# Substitutions in a minibinder against a rubrerythrin-domain protein

The target is a rubrerythrin diiron-binding domain-containing protein from Nitrospinota, or possibly one domain of it.

Target sequence: MVISNKELLEISTQIERDGRLFYLELSKHVDDPTVNEFLQVMAREEALHEVQFKEMLEKKGDQVYGWEDHQGLRDMMEKEFKTDIFPPIEEIMEHVTKVKGIEKALDFAVEAETVAGEFYGLLIDMCNNIEVKTLLVLLQKAEHDHLERIQLLRKEFLKKSPESK

Starting 89-residue minibinder: NKRLINLRDDLMYLIAISAEFRYPDDEELQEKAEELFDYALDDDLDDDDIDEAEEYIEEIVDGAEDEKDKEHLESLMNFFRSVVKLLNQ

Here is the predicted structure of the unmutated complex.
Amino acid sequence: MVISNKELLEISTQIERDGRLFYLELSKHVDDPTVNEFLQVMAREEALHEVQFKEMLEKKGDQVYGWEDHQGLRDMMEKEFKTDIFPPIEEIMEHVTKVKGIEKALDFAVEAETVAGEFYGLLIDMCNNIEVKTLLVLLQKAEHDHLERIQLLRKEFLKKSPESK
Amino acid sequence: NKRLINLRDDLMYLIAISAEFRYPDDEELQEKAEELFDYALDDDLDDDDIDEAEEYIEEIVDGAEDEKDKEHLESLMNFFRSVVKLLNQ
Repeated sequence: MVISNKELLEISTQIERDGRLFYLELSKHVDDPTVNEFLQVMAREEALHEVQFKEMLEKKGDQVYGWEDHQGLRDMMEKEFKTDIFPPIEEIMEHVTKVKGIEKALDFAVEAETVAGEFYGLLIDMCNNIEVKTLLVLLQKAEHDHLERIQLLRKEFLKKSPESK
Repeated sequence: NKRLINLRDDLMYLIAISAEFRYPDDEELQEKAEELFDYALDDDLDDDDIDEAEEYIEEIVDGAEDEKDKEHLESLMNFFRSVVKLLNQ
């Protein structure tokens, strides 16, 4: 069975969707209004990326991107790889303190965004379509920006924590 | 292939922190996660090291008792296997 370019782009939009849901669920555990709003902004950015991929899919459909003949990449995509990169948030939050659980969830987010960025990098390296490649480069840069902002958020959150006093 | 190597190592790290967070009181899984962390952070892994890392990953997946945890970890393990397969091509 040959995975289509449409399916490959849908997998990428699924990654963005799962990130959106992760940040929204995490925000429900955060009382600090600044940190809570930041997480909701992150979720909104993931939703925008999902829209961008869906619009490209509608516009580009079954064009040739260069991935079509790479059997190993196609095998990876065909396993309904729906990007279970992001862990169930409830299990992380089972820790002794809410602060520790939120800190660990942010550590997960950093690593999940790193994996997503490297995945987009793989697609970029194999892509021959300049419009698709350009979008993937922008999304990879967005994942890098997310990493930096999460690290700053974690630092600010720990400074405001009652346990850091 | 630098991108694939980074992805391979990042997946090992993600699997290790998943096991660490989900099973904090399971000493056996914590030990396996710690070994996997060491592989994920090592810049100079050979094929035997990768085979050993995969064995730790399989033991983590096998040791996960919660069905949702096991499904998530199996997905990450399959991703790791696919990346290793691509590297060998």

The site spans several target helices and a loop. It mixes hydrophobic side chains (M76, I85, F108, V115, L122) with acidic ones (E91, E111, E118, D125), and the binder meets it mainly through helices 1 and 4. All structures and effects on binding here are computed predictions, not measurements. Each step makes substitutions in the current lead, the best binder design so far.

## F21K/D69S/S75E

Is this variant predicted to be better, worse or tied?

Result: Far worse. Binder F21 lies against target I92, K104 and F108, so lysine would put a charge beside two hydrophobic residues and another lysine. S75E may also repel target D84. The variant has no reliable placement, and the three effects cannot be separated.

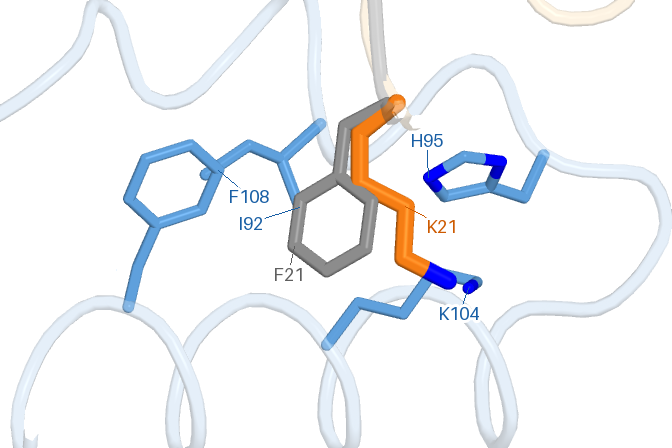
F21K overlaid on the earlier pose, with the old side chain gray, the new one orange, and target I92, H95, K104 and F108 blue. Throughout, dashed lines are the polar contacts of just the one model drawn; the discussion ignores those that don't recur across predictions.

## L14D

Is predicted binding better after L14D, or not?

Result: Not. It's worse. Binder L14, midway along helix 1, contacts target I85, F108 and E111. The variant's pose is uncertain, but burying aspartate among hydrophobic groups and beside a glutamate is probably costly.

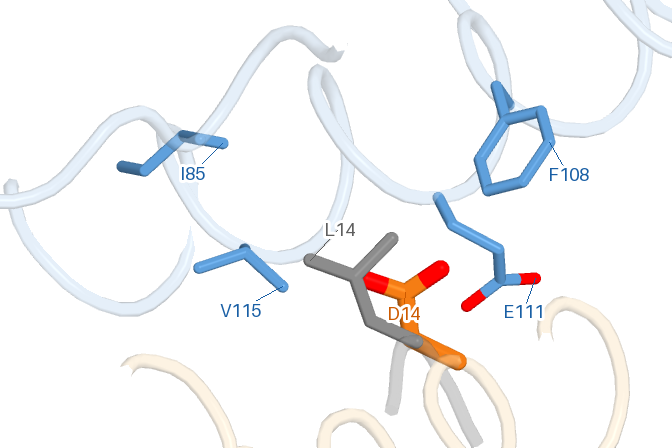
L14D with target I85, F108, E111 and V115.

## D10T

True or false: the D10T variant is predicted to bind less tightly than the current lead.

Result: True. Binder D10 rests on target T114, near the like charges of E111 and E118. Threonine removes that charge, yet no dependable complex emerges. The contacts do not explain the loss.

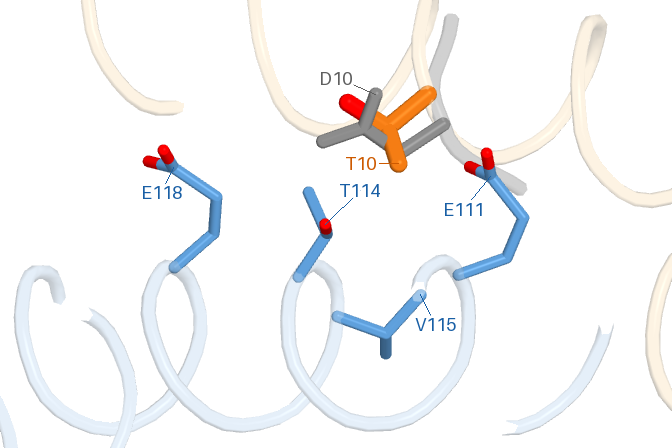
D10T with target E111, T114, V115 and E118.

## L7K/F21L/N78F

Does L7K/F21L/N78F help predicted binding, hurt it, or neither?

Result: It hurts greatly. In the lead, L7 touches target V115 and E118, F21 sits against target F108, and N78 only grazes target K79. Charging one hydrophobic contact and shrinking another may be responsible, though the new arrangement is unresolved.

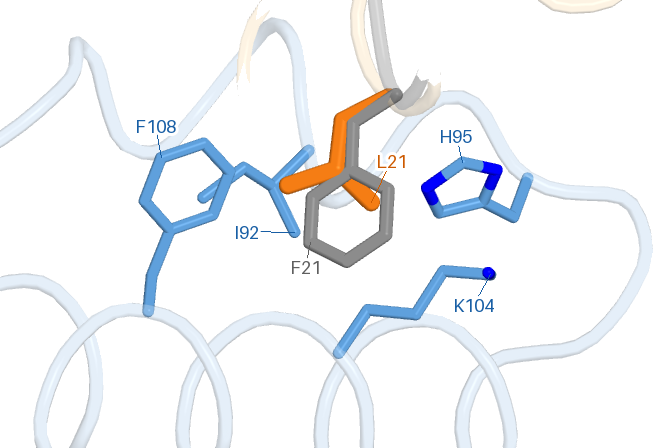
F21L overlaid on the earlier pose, with target I92, H95, K104 and F108.

## H72P

Is H72P predicted to improve on the current lead?

Result: No, it is a step backward. Binder H72 hydrogen-bonds to the backbone of target D84 and leans on P87. Proline cannot donate that bond and probably distorts helix 4, which could explain why the variant finds no clear seat.

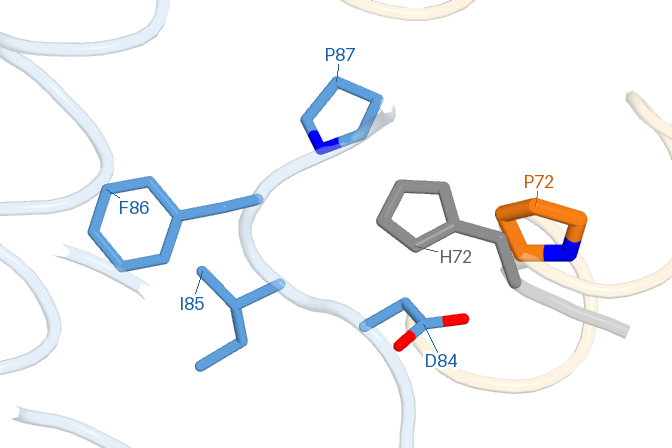
H72P with target D84, I85, F86 and P87.

## R3P/L14F/F79R

Better, worse or tie: what is the prediction here?

Result: Worse. The binder gives up the arginine that pairs with target D125, enlarges L14, and puts a charge where F79 meets target M76, F81 and V115. Any of these could matter, and no trustworthy pose tells them apart.

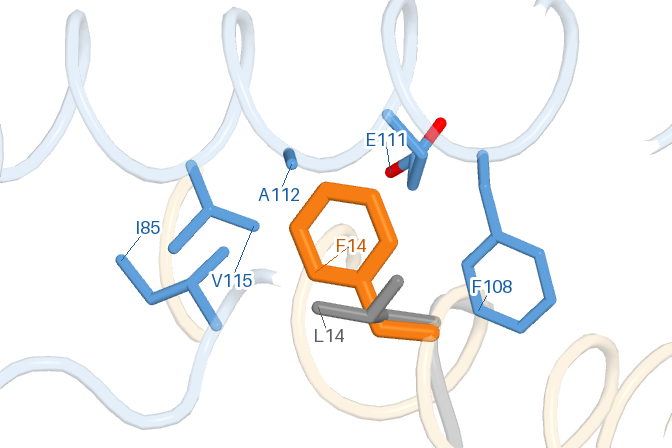
L14F overlaid on the earlier pose, with target I85, F108, E111, A112 and V115.

## I17Y/F21M/L86T

Is modelled binding better after these substitutions?

Result: No, it's worse. Binder I17 and F21 both touch target F108, while L86 covers target G72 and M76. Hydrophobic packing may suffer in both places, although the new contacts cannot be read reliably.

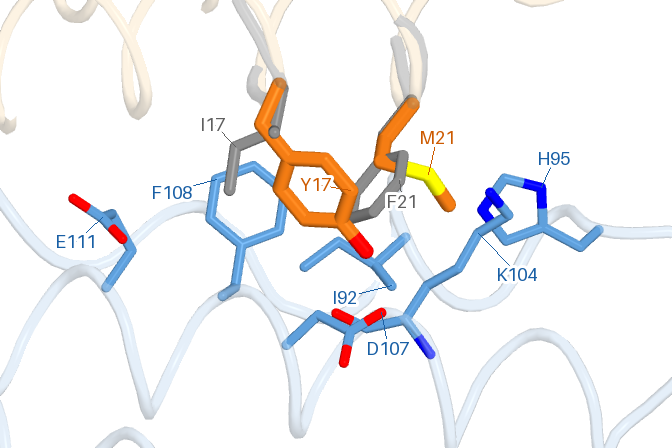
F21M and I17Y overlaid on the earlier pose, with target I92, H95, K104, D107, F108 and E111.

## R3Q/L14Y/L76I/L86Q

True or false: this variant is expected to bind less tightly than the current lead.

Result: True, by a wide margin. Glutamine cannot keep binder R3's salt bridge to target D125. Binder L14 and L76, both against target I85, change shape, and position 86 turns polar. With the pose in doubt, the blame stays shared.

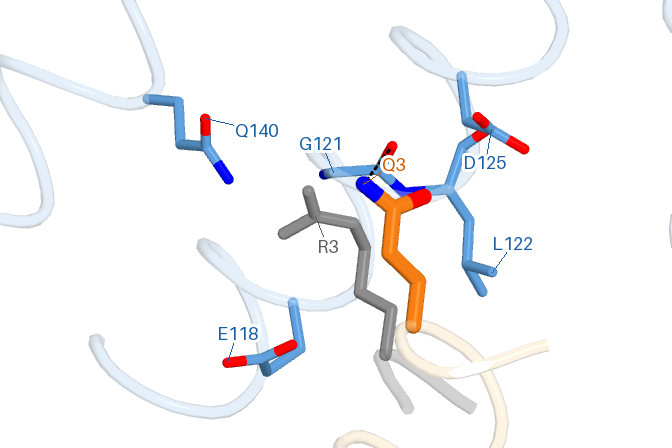
R3Q with target E118, G121, L122, D125 and Q140.

## N6D/R22L/L86R/Q89N

Is this set predicted to help, hurt or be neutral?

Result: It hurts. R22L removes the partner of target E91 in a salt bridge, L86R puts a charge near target M76, and N6D adds an acid near target E118. These are possible causes only, since the binder cannot be placed with confidence.

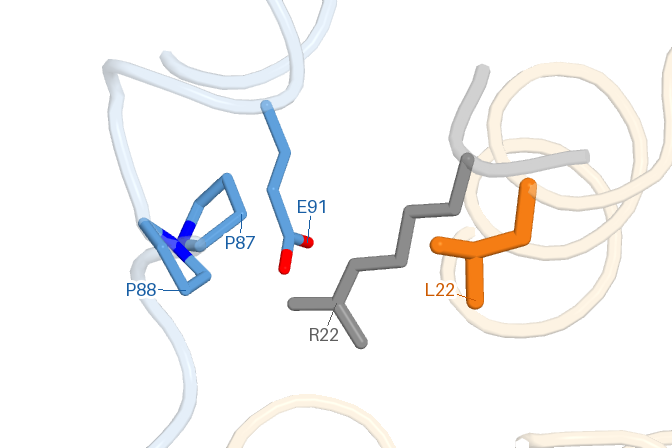
R22L overlaid on the earlier pose, with target P87, P88 and E91.

## D10S

Is D10S a predicted improvement on the current lead?

Result: No, they are roughly equal. Serine only brushes target E111, T114 and V115. Relief from repulsion may offset lost packing, though that leaves threonine's poorer showing unexplained. The lead is unchanged.

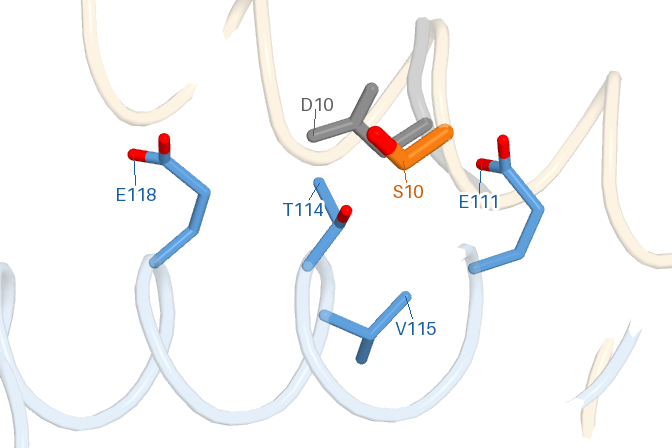
D10S with target E111, T114, V115 and E118.

## I17F

Does the computation tag I17F as better, worse or a tie?

Result: A tie. The ring keeps isoleucine's contact with target F108 and reaches K104 and D107, while binder F79 loses target V115. Extra bulk brings no evident net gain and is not kept.

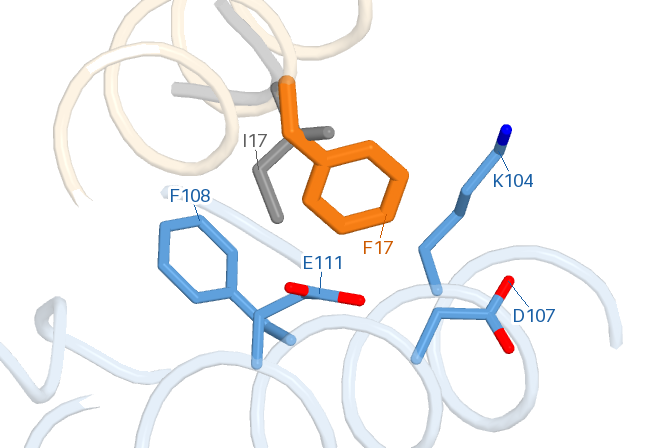
I17F with target K104, D107, F108 and E111.

## D10N/L76R/L86T

Is computed binding better with D10N/L76R/L86T, or not?

Result: Not. It's worse. Binder L76 contacts target I85, and binder L86 contacts target G72 and M76. Charged or polar replacements probably suit these surfaces poorly, but the pose is unsettled and D10N may contribute too.

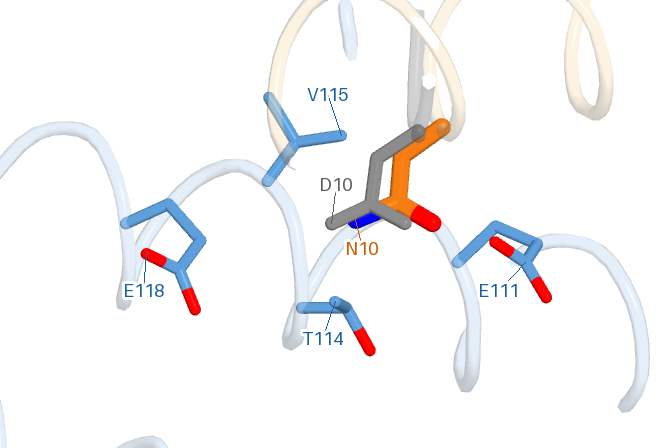
D10N with target E111, T114, V115 and E118.

## R22Y

True or false: R22Y weakens predicted binding.

Result: False; the variant is predicted to bind far more tightly. Binder R22 touches target P88 and forms a salt bridge with E91, whereas tyrosine lies against target E91 and H95. Its broad ring may seat this end of helix 1 better.

Binder L14, I17 and F21 gain contacts with target V115, D107 and H95, respectively. Binder L7 and F79 lose target V115, and F79 also loses target M76. This variant becomes the current lead.

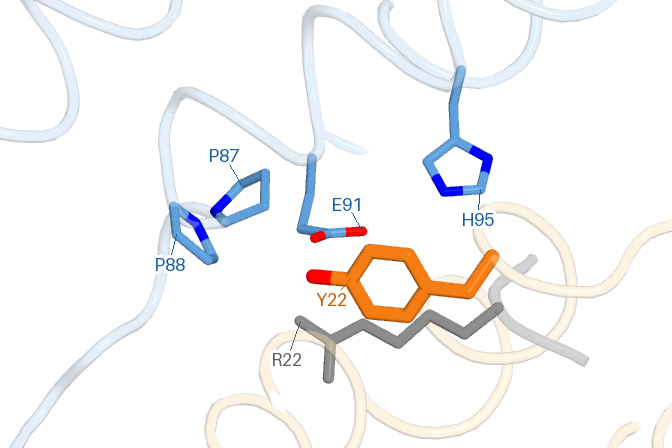
R22Y with target P87, P88, E91 and H95.

## Y13D/E20D/S82G

How does this set rate in prediction: helpful, harmful or neutral?

Result: Helpful. Binder D13 still touches target E111, now with a like charge, and D20 keeps the salt bridge to target K104. Binder G82 scarcely reaches target M76, while Y22 gains target P87. These contacts do not readily explain the gain. All three substitutions carry forward.

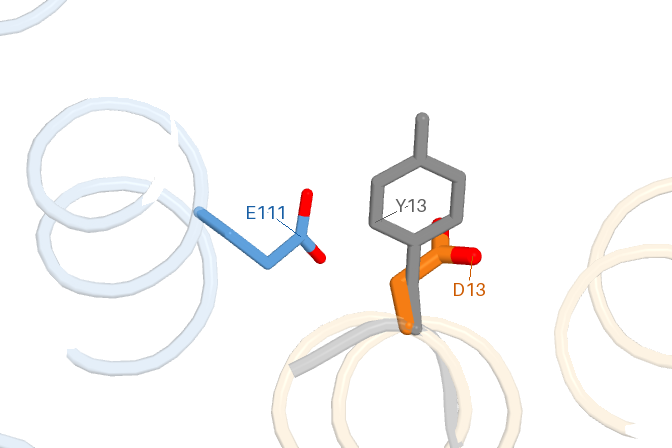
Y13D with target E111.

## D13E/K68R/L86F

Is this variant expected to improve on the current lead?

Result: No, it is about equal. Binder F86 extends beyond target G72 to L73 and M126, but R68 lacks lysine's salt bridge to target E90, and E13 remains an acid beside target E111. Gains and losses may cancel, and the lead stands.

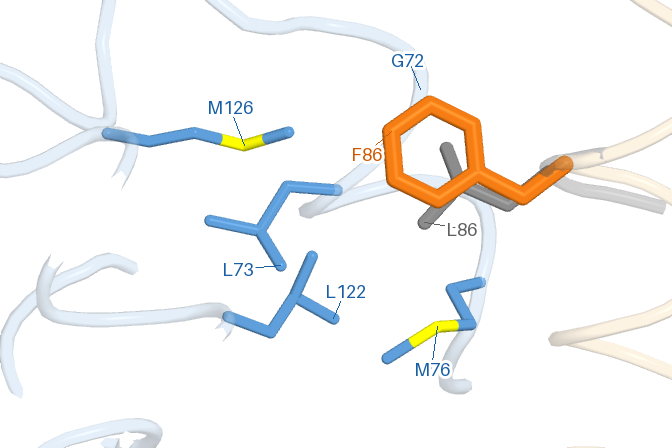
L86F with target G72, L73, M76, L122 and M126.

## D69R

Better, worse or tie: how is D69R predicted to fare?

Result: A tie. Arginine on binder helix 4 turns a like-charge pairing with target E91 into a salt bridge. Water may screen these charges enough that the swap matters little. It is not kept.

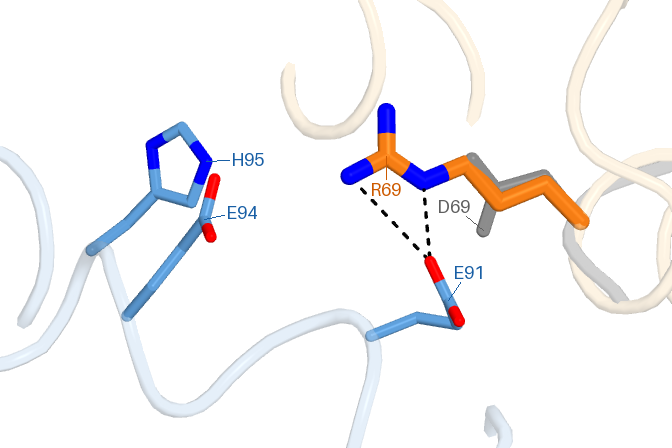
D69R with target E91, E94 and H95.

## D10R/I17A/K68R/L86F

Is predicted binding better after this combination?

Result: Better, yes. Binder R10 keeps contact with target T114 without aspartate's repulsion from E111 and E118. Binder A17 leaves target F108 but retains E111, R68 touches target E90 and E91 without a salt bridge, and F86 again reaches target L73 and M126.

K68R/L86F also appears in an earlier tie, which hints that D10R or I17A matters, though neither is isolated. All four enter the current lead.

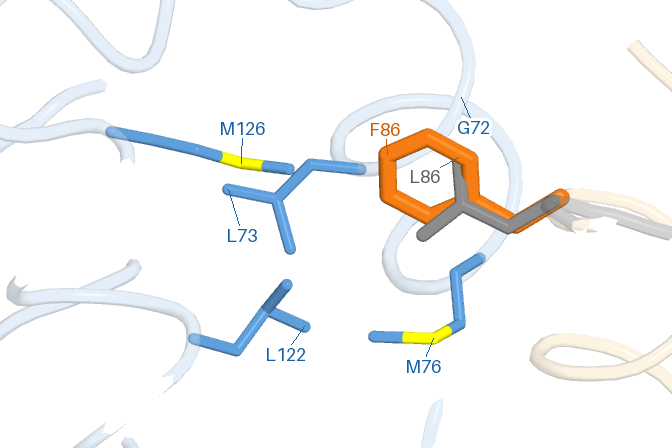
L86F with target G72, L73, M76, L122 and M126.

## L11Q/L14M/F86H

True or false: this variant is modelled as binding less tightly than the current lead.

Result: True, and markedly so. Binder L11 touches target V115, L14 nestles among target I85, F108, E111, A112 and V115, and F86 covers target G72, L73 and M126. More polar or flexible replacements probably disrupt this packing, though no credible pose shows how.

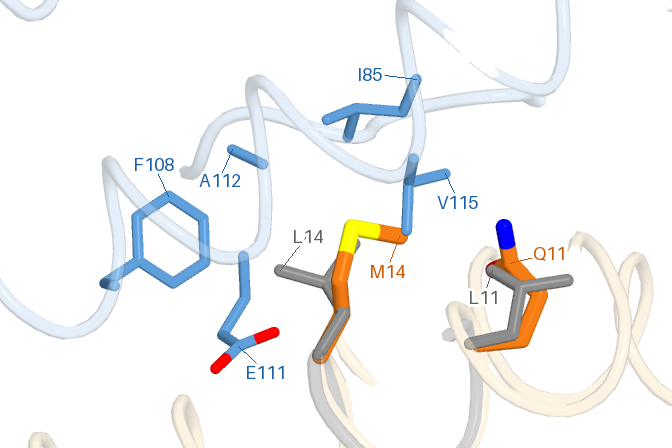
L14M and L11Q overlaid on the earlier pose, with target I85, F108, E111, A112 and V115.

## The final design

The overall best carries D10R/Y13D/I17A/E20D/R22Y/K68R/S82G/L86F. It is predicted to bind far better than the start, with a confidently modelled interface.

Final sequence: NKRLINLRDRLMDLIAASADFYYPDDEELQEKAEELFDYALDDDLDDDDIDEAEEYIEEIVDGAEDERDKEHLESLMNFFRGVVKFLNQ

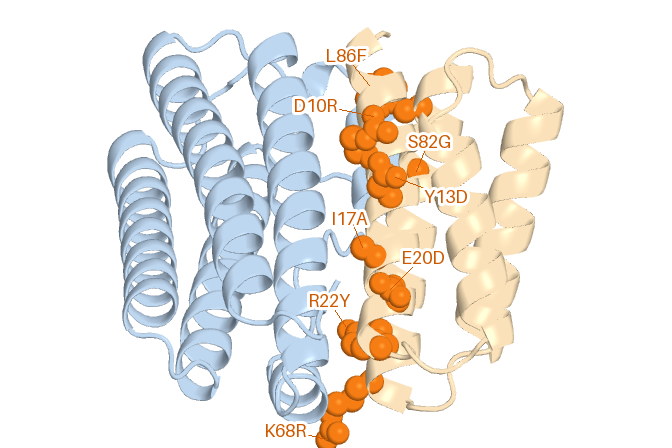
The final complex, with the target pale blue, the binder pale orange and side chains that differ from the start as orange spheres.

## What does this target want from a binder?

The predictions favor a hydrophobic center on binder helix 1, with L11 and L14 covering the patch around target F108 and V115. They also favor aromatic F21 and Y22 beside target H95, and R22Y is the only gain traced to a single substitution. On helix 4, the best design uses H72 to hydrogen-bond to the backbone of target D84, F79 to meet target M76 and F81, and F86 to reach target L73 and M126. Binder R3 pairs with target E118 and D125, and binder D20 with target K104.

The predictions disfavor aspartate at binder position 14 and proline at 72. On evidence from combined substitutions only, they also discourage charged or polar side chains at 7, 11, 21, 76, 79 and 86. Charge matching alone is a weak guide: removing the acid at 10 or reversing it at 69 brings no predicted gain by itself.